Designing a nanobody against a scorpion profilin-like protein

Target, profilin-5-like from Centruroides (possibly a single domain of it): MSWSQYVTRLTNIPVGQGKCIFAAFHNLSDGKCFAQEPSRSPNVSPEEIKCIKRGFNSPGILFTSGVTLKGLRFVYLTSIDNTILARKRNLGCVIIKCPKLHAVLIGIYSCNETVNNVFKQMAEIVESCNYPSI

Starting binder, a nanobody: QVQLVESGGGSVQAGGSLRLSCAASGYLSSSNQLAWFRQAPGKGDERVAVINMRSGTTNYADSVKGRFTISQDNAKNTVYLQMNSLKPEDTALYYCASFMRISPRSMETNWGQGTQVTVSS

A model of the two together, with the target as the first chain:
Amino acid sequence: MSWSQYVTRLTNIPVGQGKCIFAAFHNLSDGKCFAQEPSRSPNVSPEEIKCIKRGFNSPGILFTSGVTLKGLRFVYLTSIDNTILARKRNLGCVIIKCPKLHAVLIGIYSCNETVNNVFKQMAEIVESCNYPSI
Amino acid sequence: QVQLVESGGGSVQAGGSLRLSCAASGYLSSSNQLAWFRQAPGKGDERVAVINMRSGTTNYADSVKGRFTISQDNAKNTVYLQMNSLKPEDTALYYCASFMRISPRSMETNWGQGTQVTVSS
């Protein structure tokens, strides 16, 4: 399955089952996007990815700065393992580090979704990316 | 499911103290993190304090360091926020949340409804 097919799957999940309104893969080395859906949406910038990378290493940075995606500032909630959670009014985000790809998977969802359902869908993709012969 | 109920809010004069409680009505695992957030009028949410339930490690917003203390009583399934040297700027709805990784593909978040803190000059 291509990277584009993975992010398209996340945005095509039925409402209430973990649907993302935006999903993207970014390389952690240079912060560049290599797949996103919707493809016409603004990108998460390399500078925003640089901050996320630092936040995985030192979560206290996110406590102070929040998490910024596409110029939108989300309130940092917590980090658990390779996952950062944040929210902004009617939106939430889940950010999962994919260590074997040296990448992150970003999902933005509306408040009609639970974080558990969004995380489940994203975690399945991250596992597929780490173990592609599933 | 874990349900979180806050208590201990109220009105106090500047320089005063309050202790907020976040009581869990279900099982609150030691693998949880628990945080206090606040929402002041006309401002976005702010994470105030967090405790790792397993390690006891804490972290605080710069605005409350040295004045607020988060702690846990695992026997009572409760987390506290001791707020000292209160300022009018601390006036907000305070609410707690818990976060737990249940399994490699499952996470749970729970939110309280909040307790109002009002600090008058």

The site spans the target's strands, including Leu77, Thr78, Ile80, Leu85 and Arg87, a loop bearing Asp81, and helices carrying Phe63 and residues from Val115 to Glu127. Numbering is sequential along each chain, not an antibody scheme. All structures and outcomes here are computed predictions, not measurements.

Each variant is built on and compared with the template, the best design so far. Edited residues are always the binder's, and the residues they touch are the target's.

Where does Arg101Tyr/Ser106Lys/Thr109Arg stand relative to the template in predicted binding? All three positions are in CDR3. Arg101 packs on Ile80 and Phe119 and forms a salt bridge with Asp81, Ser106 grazes Phe119, and Thr109 rests on Val115.

Result: Far behind. No reliable pose emerges. Losing the charge pair or putting arginine against nonpolar Val115 could each be responsible.

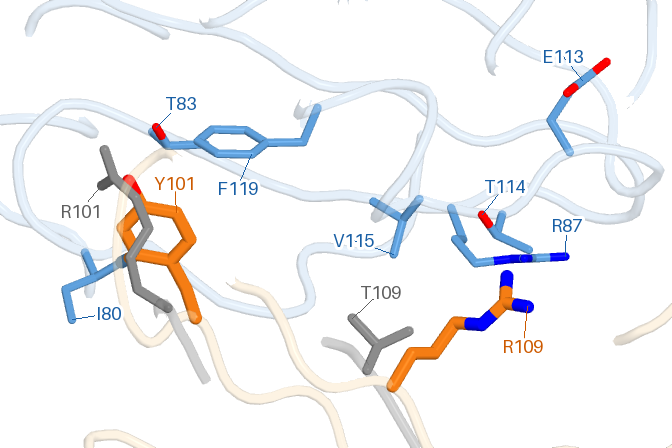
Arg101Tyr and Thr109Arg near Ile80, Val115 and Phe119, with old side chains gray, new ones orange and target residues blue. In every panel, a dashed line is a polar contact in that particular model; the text follows the consensus of the predictions, so the two can differ.

Is the interaction likely to be reinforced by Gln33Tyr/Val50Leu/Pro104Ile? Gln33 in CDR1 hydrogen-bonds to Thr78 and the Ser79 backbone, Val50 in CDR2 packs on Phe63, and Pro104 in CDR3 skims Phe119, Ala123 and Glu127.

Result: No, likely much undermined. The binder cannot be placed with confidence. Tyrosine may fail to reproduce glutamine's hydrogen bonds, and removing proline may loosen the loop.

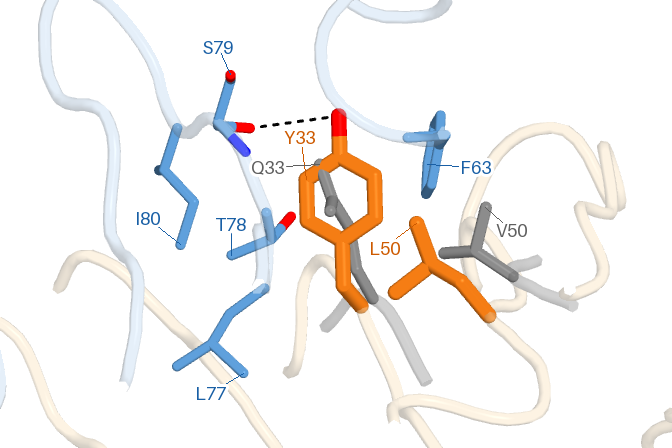
Gln33Tyr and Val50Leu with the target's Phe63, Thr78 and Ser79.

Does Ser106Thr/Met107Asn leave predicted binding intact? Ser106 only brushes Phe119. Met107 lies against Ile80, Thr83, Leu85 and Phe119, and its backbone hydrogen-bonds to Asn116.

Result: No, it severely impairs it, leaving no dependable pose. A short polar amide probably suits this largely hydrophobic patch poorly, though the threonine may contribute.

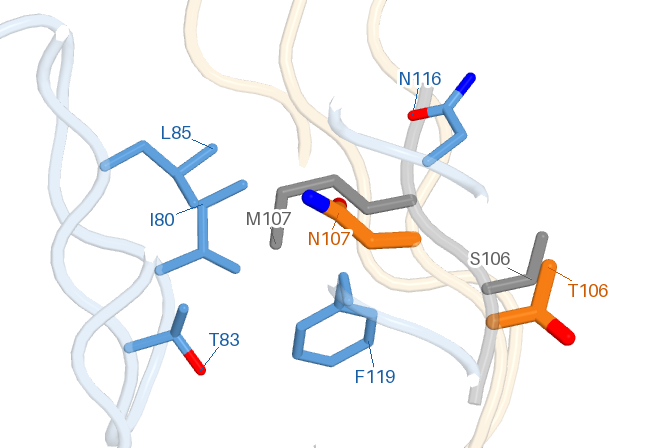
Met107Asn and Ser106Thr beside Ile80, Leu85, Asn116 and Phe119.

Does Arg101Lys/Glu108Tyr render the binder less effective in the prediction? Arg101 touches Ile80, Asp81 and Phe119, while Glu108, also in CDR3, has no lasting target contact.

Result: No, more effective. Lys101 preserves the packing and salt bridge, and Tyr108 packs on Asn116. That added contact is a plausible cause, although neither edit is tried alone. This becomes the template, in which Ser106 hydrogen-bonds to Asn116.

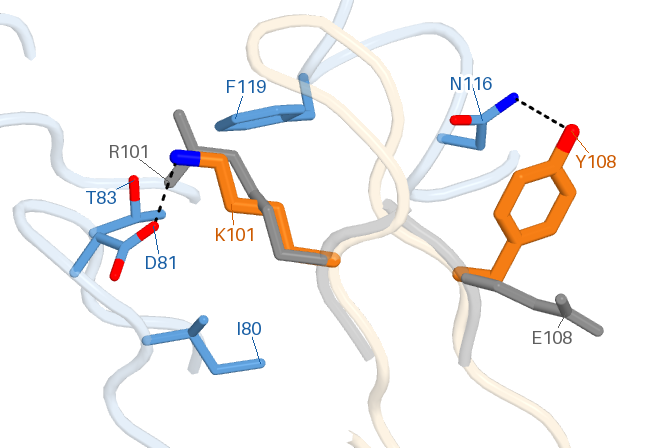
Arg101Lys and Glu108Tyr with Ile80, Asp81, Asn116 and Phe119.

Should Lys101Thr/Ser106Thr be considered a predicted gain-of-binding variant? Lys101 pairs with Asp81 and packs on Ile80 and Phe119, and Ser106 bonds to Asn116.

Result: No, it loses heavily. Thr101 keeps only Ile80, Thr106 loses the hydrogen bond, and Met107 slips off Thr83. Threonine seems to lack the reach and charge useful at 101, while its branch may be awkward at 106.

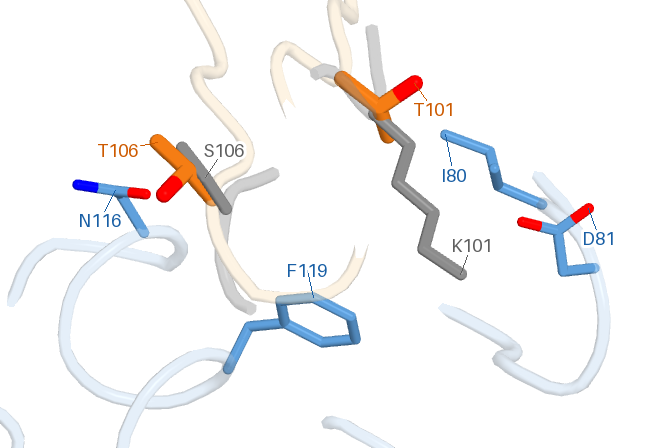
Lys101Thr and Ser106Thr near Ile80, Asp81, Asn116 and Phe119.

What is the expected affinity change for Thr109Ile? The threonine packs on Val115.

Result: An increase. Ile109 keeps Val115 and also reaches Leu85, although Arg105 stops packing on Glu127. Replacing a hydroxyl with an ethyl group retains the branched shape and probably covers this nonpolar surface better. The edit joins the template, where Tyr108 now also hydrogen-bonds to Asn116.

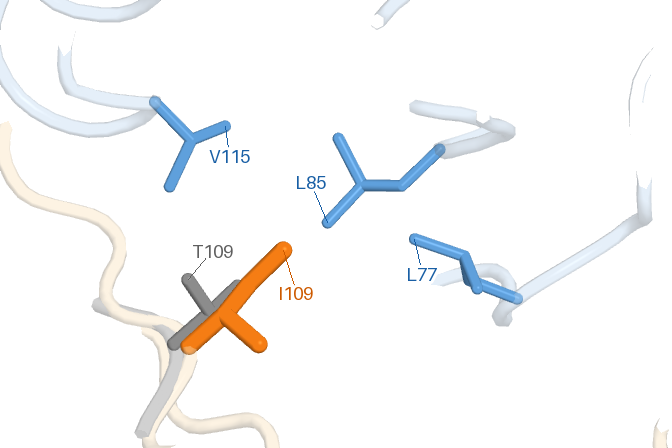
Thr109Ile beside Leu77, Leu85 and Val115.

How does Gln33Trp/Arg105Asn compare with the template in predicted binding? Gln33 bonds to Thr78 and Ser79. Arg105 in CDR3 packs on Glu124 and forms salt bridges with it and Glu127.

Result: Far behind. Trp33 packs on Leu77 and Thr78 without the hydrogen bonds, and Asn105 merely grazes Asn116 and Lys120. Asp45 gains Val75 and Phe99 gains Ile80, but framework Arg47 loses Tyr76 and its bond to the Leu77 backbone, and Ala61 leaves Phe63. The new packing apparently cannot replace the lost polar contacts.

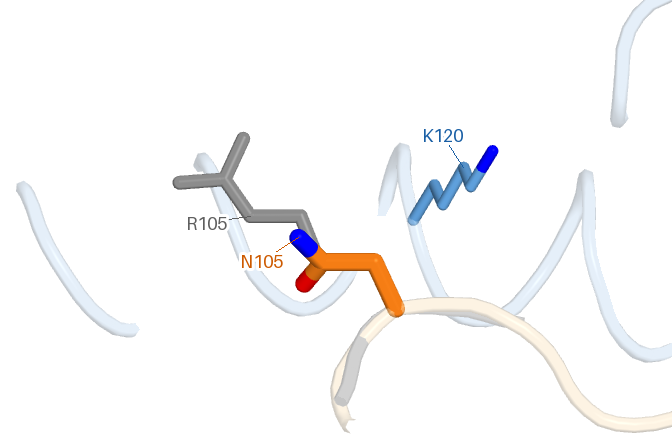
Arg105Asn near the target's Lys120, with the old binder laid onto the new pose.

Is Met107Trp likely to reinforce the interaction? Met107 sits among Ile80, Thr83, Leu85 and Phe119, its backbone bonded to Asn116.

Result: No, it likely weakens it greatly. Trp107 keeps those contacts and adds Thr78, yet Tyr108 comes off Asn116 and Gln33 loses its bond to Ser79. The bulky ring probably displaces other parts of the binder, so a residue can touch more while the whole fits worse.

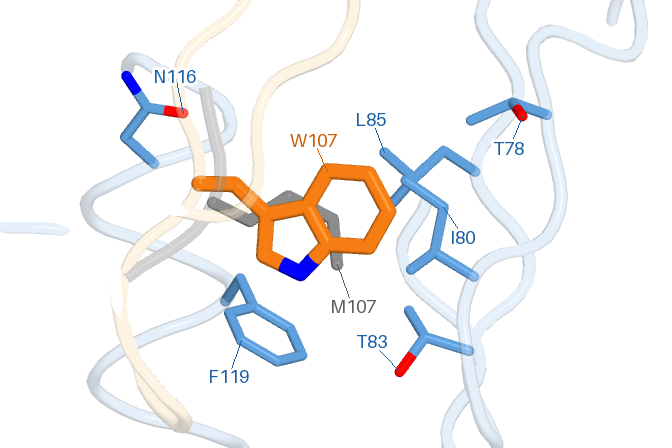
Met107Trp among Thr78, Ile80, Thr83, Leu85 and Phe119.

Does predicted binding survive Pro104Phe/Arg105Ile/Ser106Lys? Pro104 skims Phe119 and Ala123, Arg105 pairs with Glu124 and Glu127, and Ser106 bonds to Asn116.

Result: No, it is badly impaired. Phe104 packs on Glu127 and Ile105 on Lys120 and Ala123, while Lys106 only brushes Phe119. The salt bridges vanish, and Asn116 trades its bonds with Ser106, Met107 and the Tyr108 side chain for the backbones of 108 and 109. This suggests a loop shifted into a poorer position.

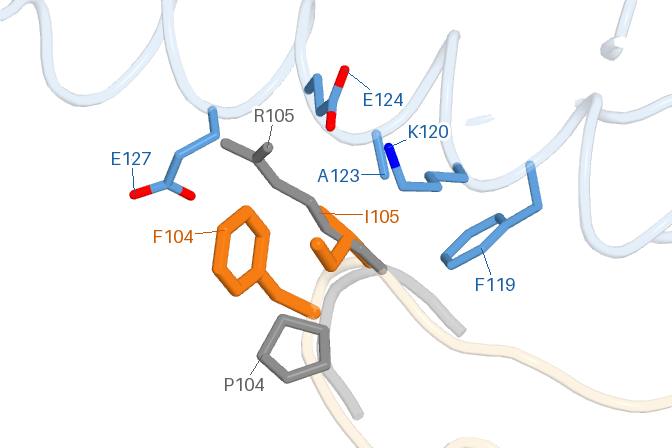
Arg105Ile and Pro104Phe near Lys120, Ala123, Glu124 and Glu127.

Is the binder predicted to be less effective with Arg105Ser/Ser106Tyr/Tyr108Phe? Arg105 engages Glu124 and Glu127, Ser106 bonds to Asn116, and Tyr108 both bonds to and packs on Asn116.

Result: Yes, far less effective. All three new residues make only glancing contact, and Lys101 leaves Phe119. Removing polar links to both Asn116 and the glutamates probably leaves little to hold the loop against the helix.

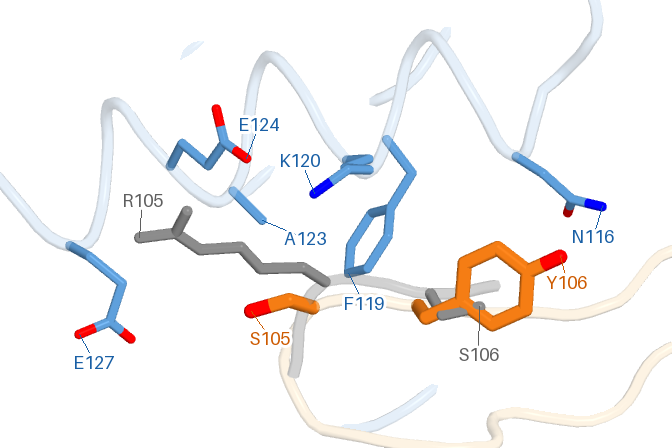
Arg105Ser and Ser106Tyr with Asn116, Phe119, Glu124 and Glu127.

Does Met107Leu/Tyr108His/Ile109Val count as a predicted gain of binding? Met107 covers Ile80, Thr83, Leu85 and Phe119 and bonds to Asn116. Tyr108 holds Asn116, and Ile109 touches Leu85 and Val115.

Result: No, binding is roughly neutral, and the template stays. Leu107 retains only Leu85 and Phe119, and Lys101 loses Phe119. His108 still packs on and bonds to Asn116, while Val109 keeps Val115 and gains a backbone bond to Asn116. Each position keeps its chemical character, which may explain the tolerance.

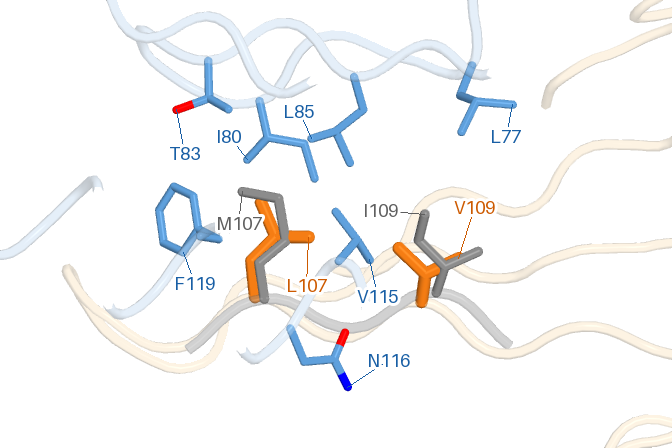
Met107Leu and Ile109Val beside Leu85, Val115, Asn116 and Phe119.

What affinity change is expected from Asn59Asp/Phe99Ser/Arg105Lys? Asn59 in CDR2 grazes Phe63, Phe99 in CDR3 packs on Leu77 and Thr78, and Arg105 pairs with Glu124 and Glu127.

Result: A large decrease, with no trustworthy pose. Stripping the aromatic ring from the strand surface is a likely cause, so this says little about lysine at 105.

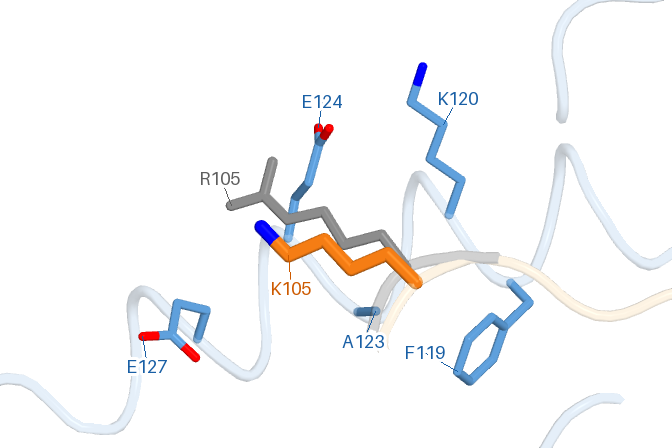
Arg105Lys near Lys120, Glu124 and Glu127.

Where does Ser106Tyr alone stand against the template in predicted binding? The serine hydrogen-bonds to Asn116.

Result: Behind. Tyr106 packs on Lys120 instead, and Met107 and Tyr108 also lose their bonds to Asn116. A small hydroxyl-bearing side chain here seems to help its neighbours reach the same target residue.

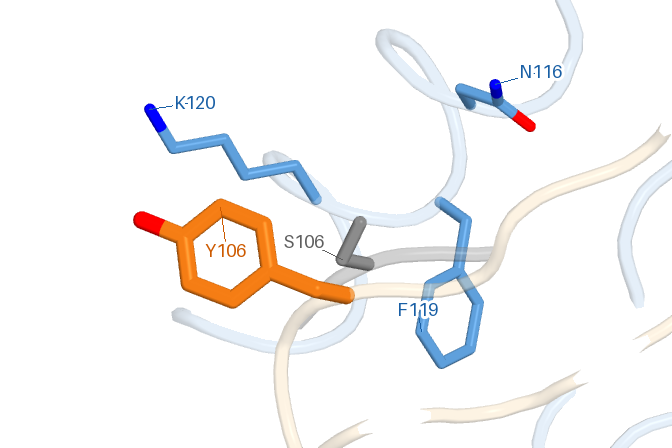
Ser106Tyr with Asn116, Phe119 and Lys120.

Is the interaction likely to be strengthened by Gln33Ser/Phe99Tyr/Ile109Tyr? Gln33 bonds to Thr78 and Ser79, Phe99 rests on Leu77 and Thr78, and Ile109 on Leu85 and Val115.

Result: No, likely much weakened. No convincing pose is found. Serine may be too short for glutamine's bonds, and either tyrosine could crowd a mostly nonpolar contact.

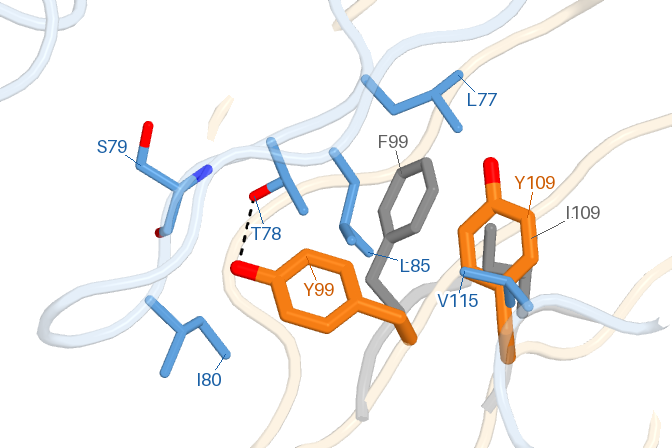
Phe99Tyr and Ile109Tyr near Leu77, Thr78, Leu85 and Val115.

Does Arg105His leave predicted binding intact? The arginine packs on Glu124 and forms salt bridges with Glu124 and Glu127.

Result: Yes, essentially untouched, and the template keeps arginine. His105 packs on Ala123 and Glu124 and hydrogen-bonds to Glu127. The salt bridges therefore appear dispensable when another side chain can still engage these glutamates.

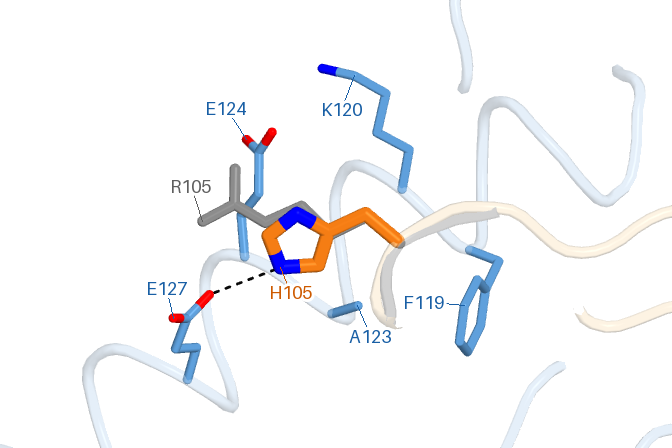
Arg105His beside Ala123, Glu124 and Glu127.

Does Ser106Arg/Tyr108Leu make the binder less effective in the prediction? Both old residues hydrogen-bond to Asn116, and Tyr108 also packs on it.

Result: Yes, much less effective. Arg106 only skims Asn116 and Phe119, and Leu108 makes no stable contact. Gln33 also loses Ser79, Ala61 loses Phe63, and Lys101 loses Phe119. Releasing Asn116 may unsettle the wider interface.

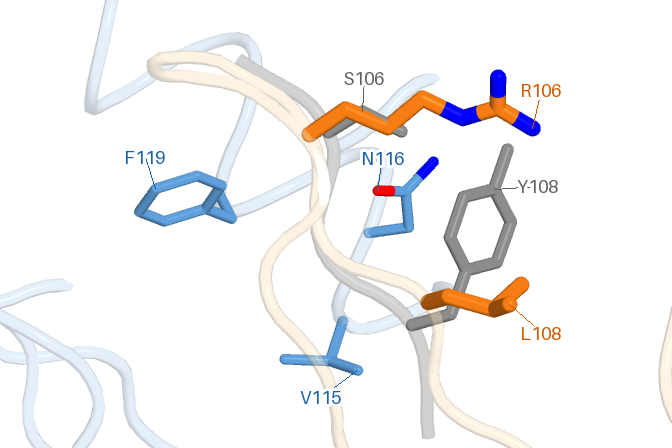
Ser106Arg and Tyr108Leu near Val115, Asn116 and Phe119.

Should Lys101Asn/Ser103Leu be classed as a predicted gain-of-binding variant? Lys101 packs on Ile80, Asp81 and Phe119 and forms a salt bridge with Asp81. Ser103 in CDR3 brushes Phe119.

Result: No, it loses a great deal. Asn101 keeps only Ile80 and Leu103 finds no steady partner, although Arg105 gains Ala123. As with threonine, a short neutral residue at 101 gives up Asp81 and Phe119, the probable cause.

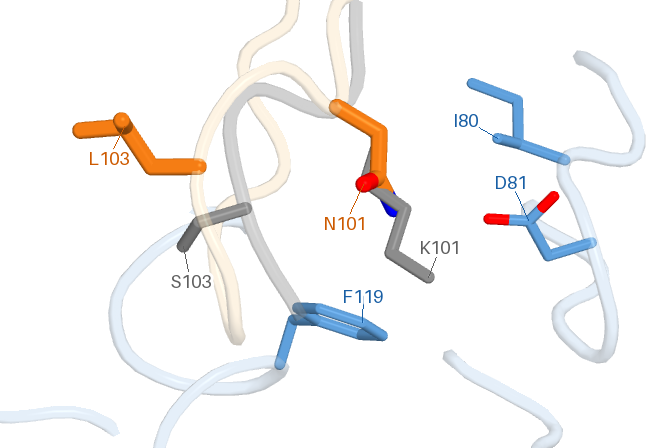
Lys101Asn and Ser103Leu with Ile80, Asp81 and Phe119.

What is the expected affinity change for Ser31Ile/Asn52Asp/Met107Ile? Ser31 in CDR1 and Asn52 in CDR2 have no persistent target contact. Met107 packs on Ile80, Thr83, Leu85 and Phe119, its backbone bonded to Asn116.

Result: An increase, and this becomes the template. Ile107 gives up Ile80 and Leu85, keeps Thr83, Phe119 and the Asn116 bond, and adds a backbone-to-backbone bond with Asn116. Framework Asp45 gains packing on Val75. Isoleucine may seat the backbone better, but Ile31 and Asp52, still out of contact, could act indirectly, so no single edit can take the credit.

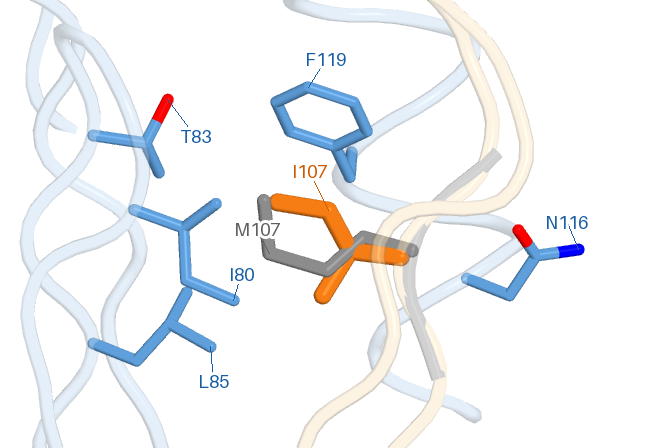
Met107Ile among Ile80, Thr83, Leu85, Asn116 and Phe119.

The best design overall carries Ser31Ile/Asn52Asp/Arg101Lys/Met107Ile/Glu108Tyr/Thr109Ile. It is predicted to bind far better than the starting nanobody, with a confidently modelled interface.

Final sequence: QVQLVESGGGSVQAGGSLRLSCAASGYLSSINQLAWFRQAPGKGDERVAVIDMRSGTTNYADSVKGRFTISQDNAKNTVYLQMNSLKPEDTALYYCASFMKISPRSIYINWGQGTQVTVSS

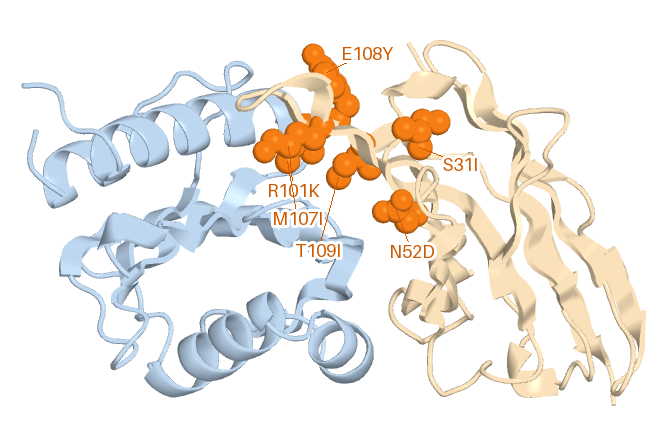
The whole final complex, with the target pale blue, the binder pale orange and the side chains that differ from the start shown as orange spheres.

The predictions favor a CDR3 that combines moderate hydrophobic bulk with hydrogen bonds to the target's Asn116. That means a medium-sized aliphatic residue at 107 against Phe119, isoleucine at 109 against Leu85 and Val115, serine at 106, and a hydrogen-bonding ring at 108, either tyrosine or perhaps histidine. They also favor a long, positive side chain at 101 for Asp81, and arginine or histidine at 105 for Glu124 and Glu127.

Every favored design keeps the binder's Gln33 bonded to Thr78 and Ser79, and Phe99 on Leu77 and Thr78. Unedited framework residues complete the interface: Phe37, Arg47 and Trp111 meet Leu77, Arg47 joins CDR2's Val50 on Phe63, and Asp45 and Tyr95 engage Arg87.

The clearest things to avoid are tryptophan at 107 and tyrosine at 106, each predicted to weaken binding on its own. Short neutral residues at 101, a polar residue at 107, large residues at 109 and replacements at 33 or 99 also fare poorly, though only in combinations that leave the blame uncertain.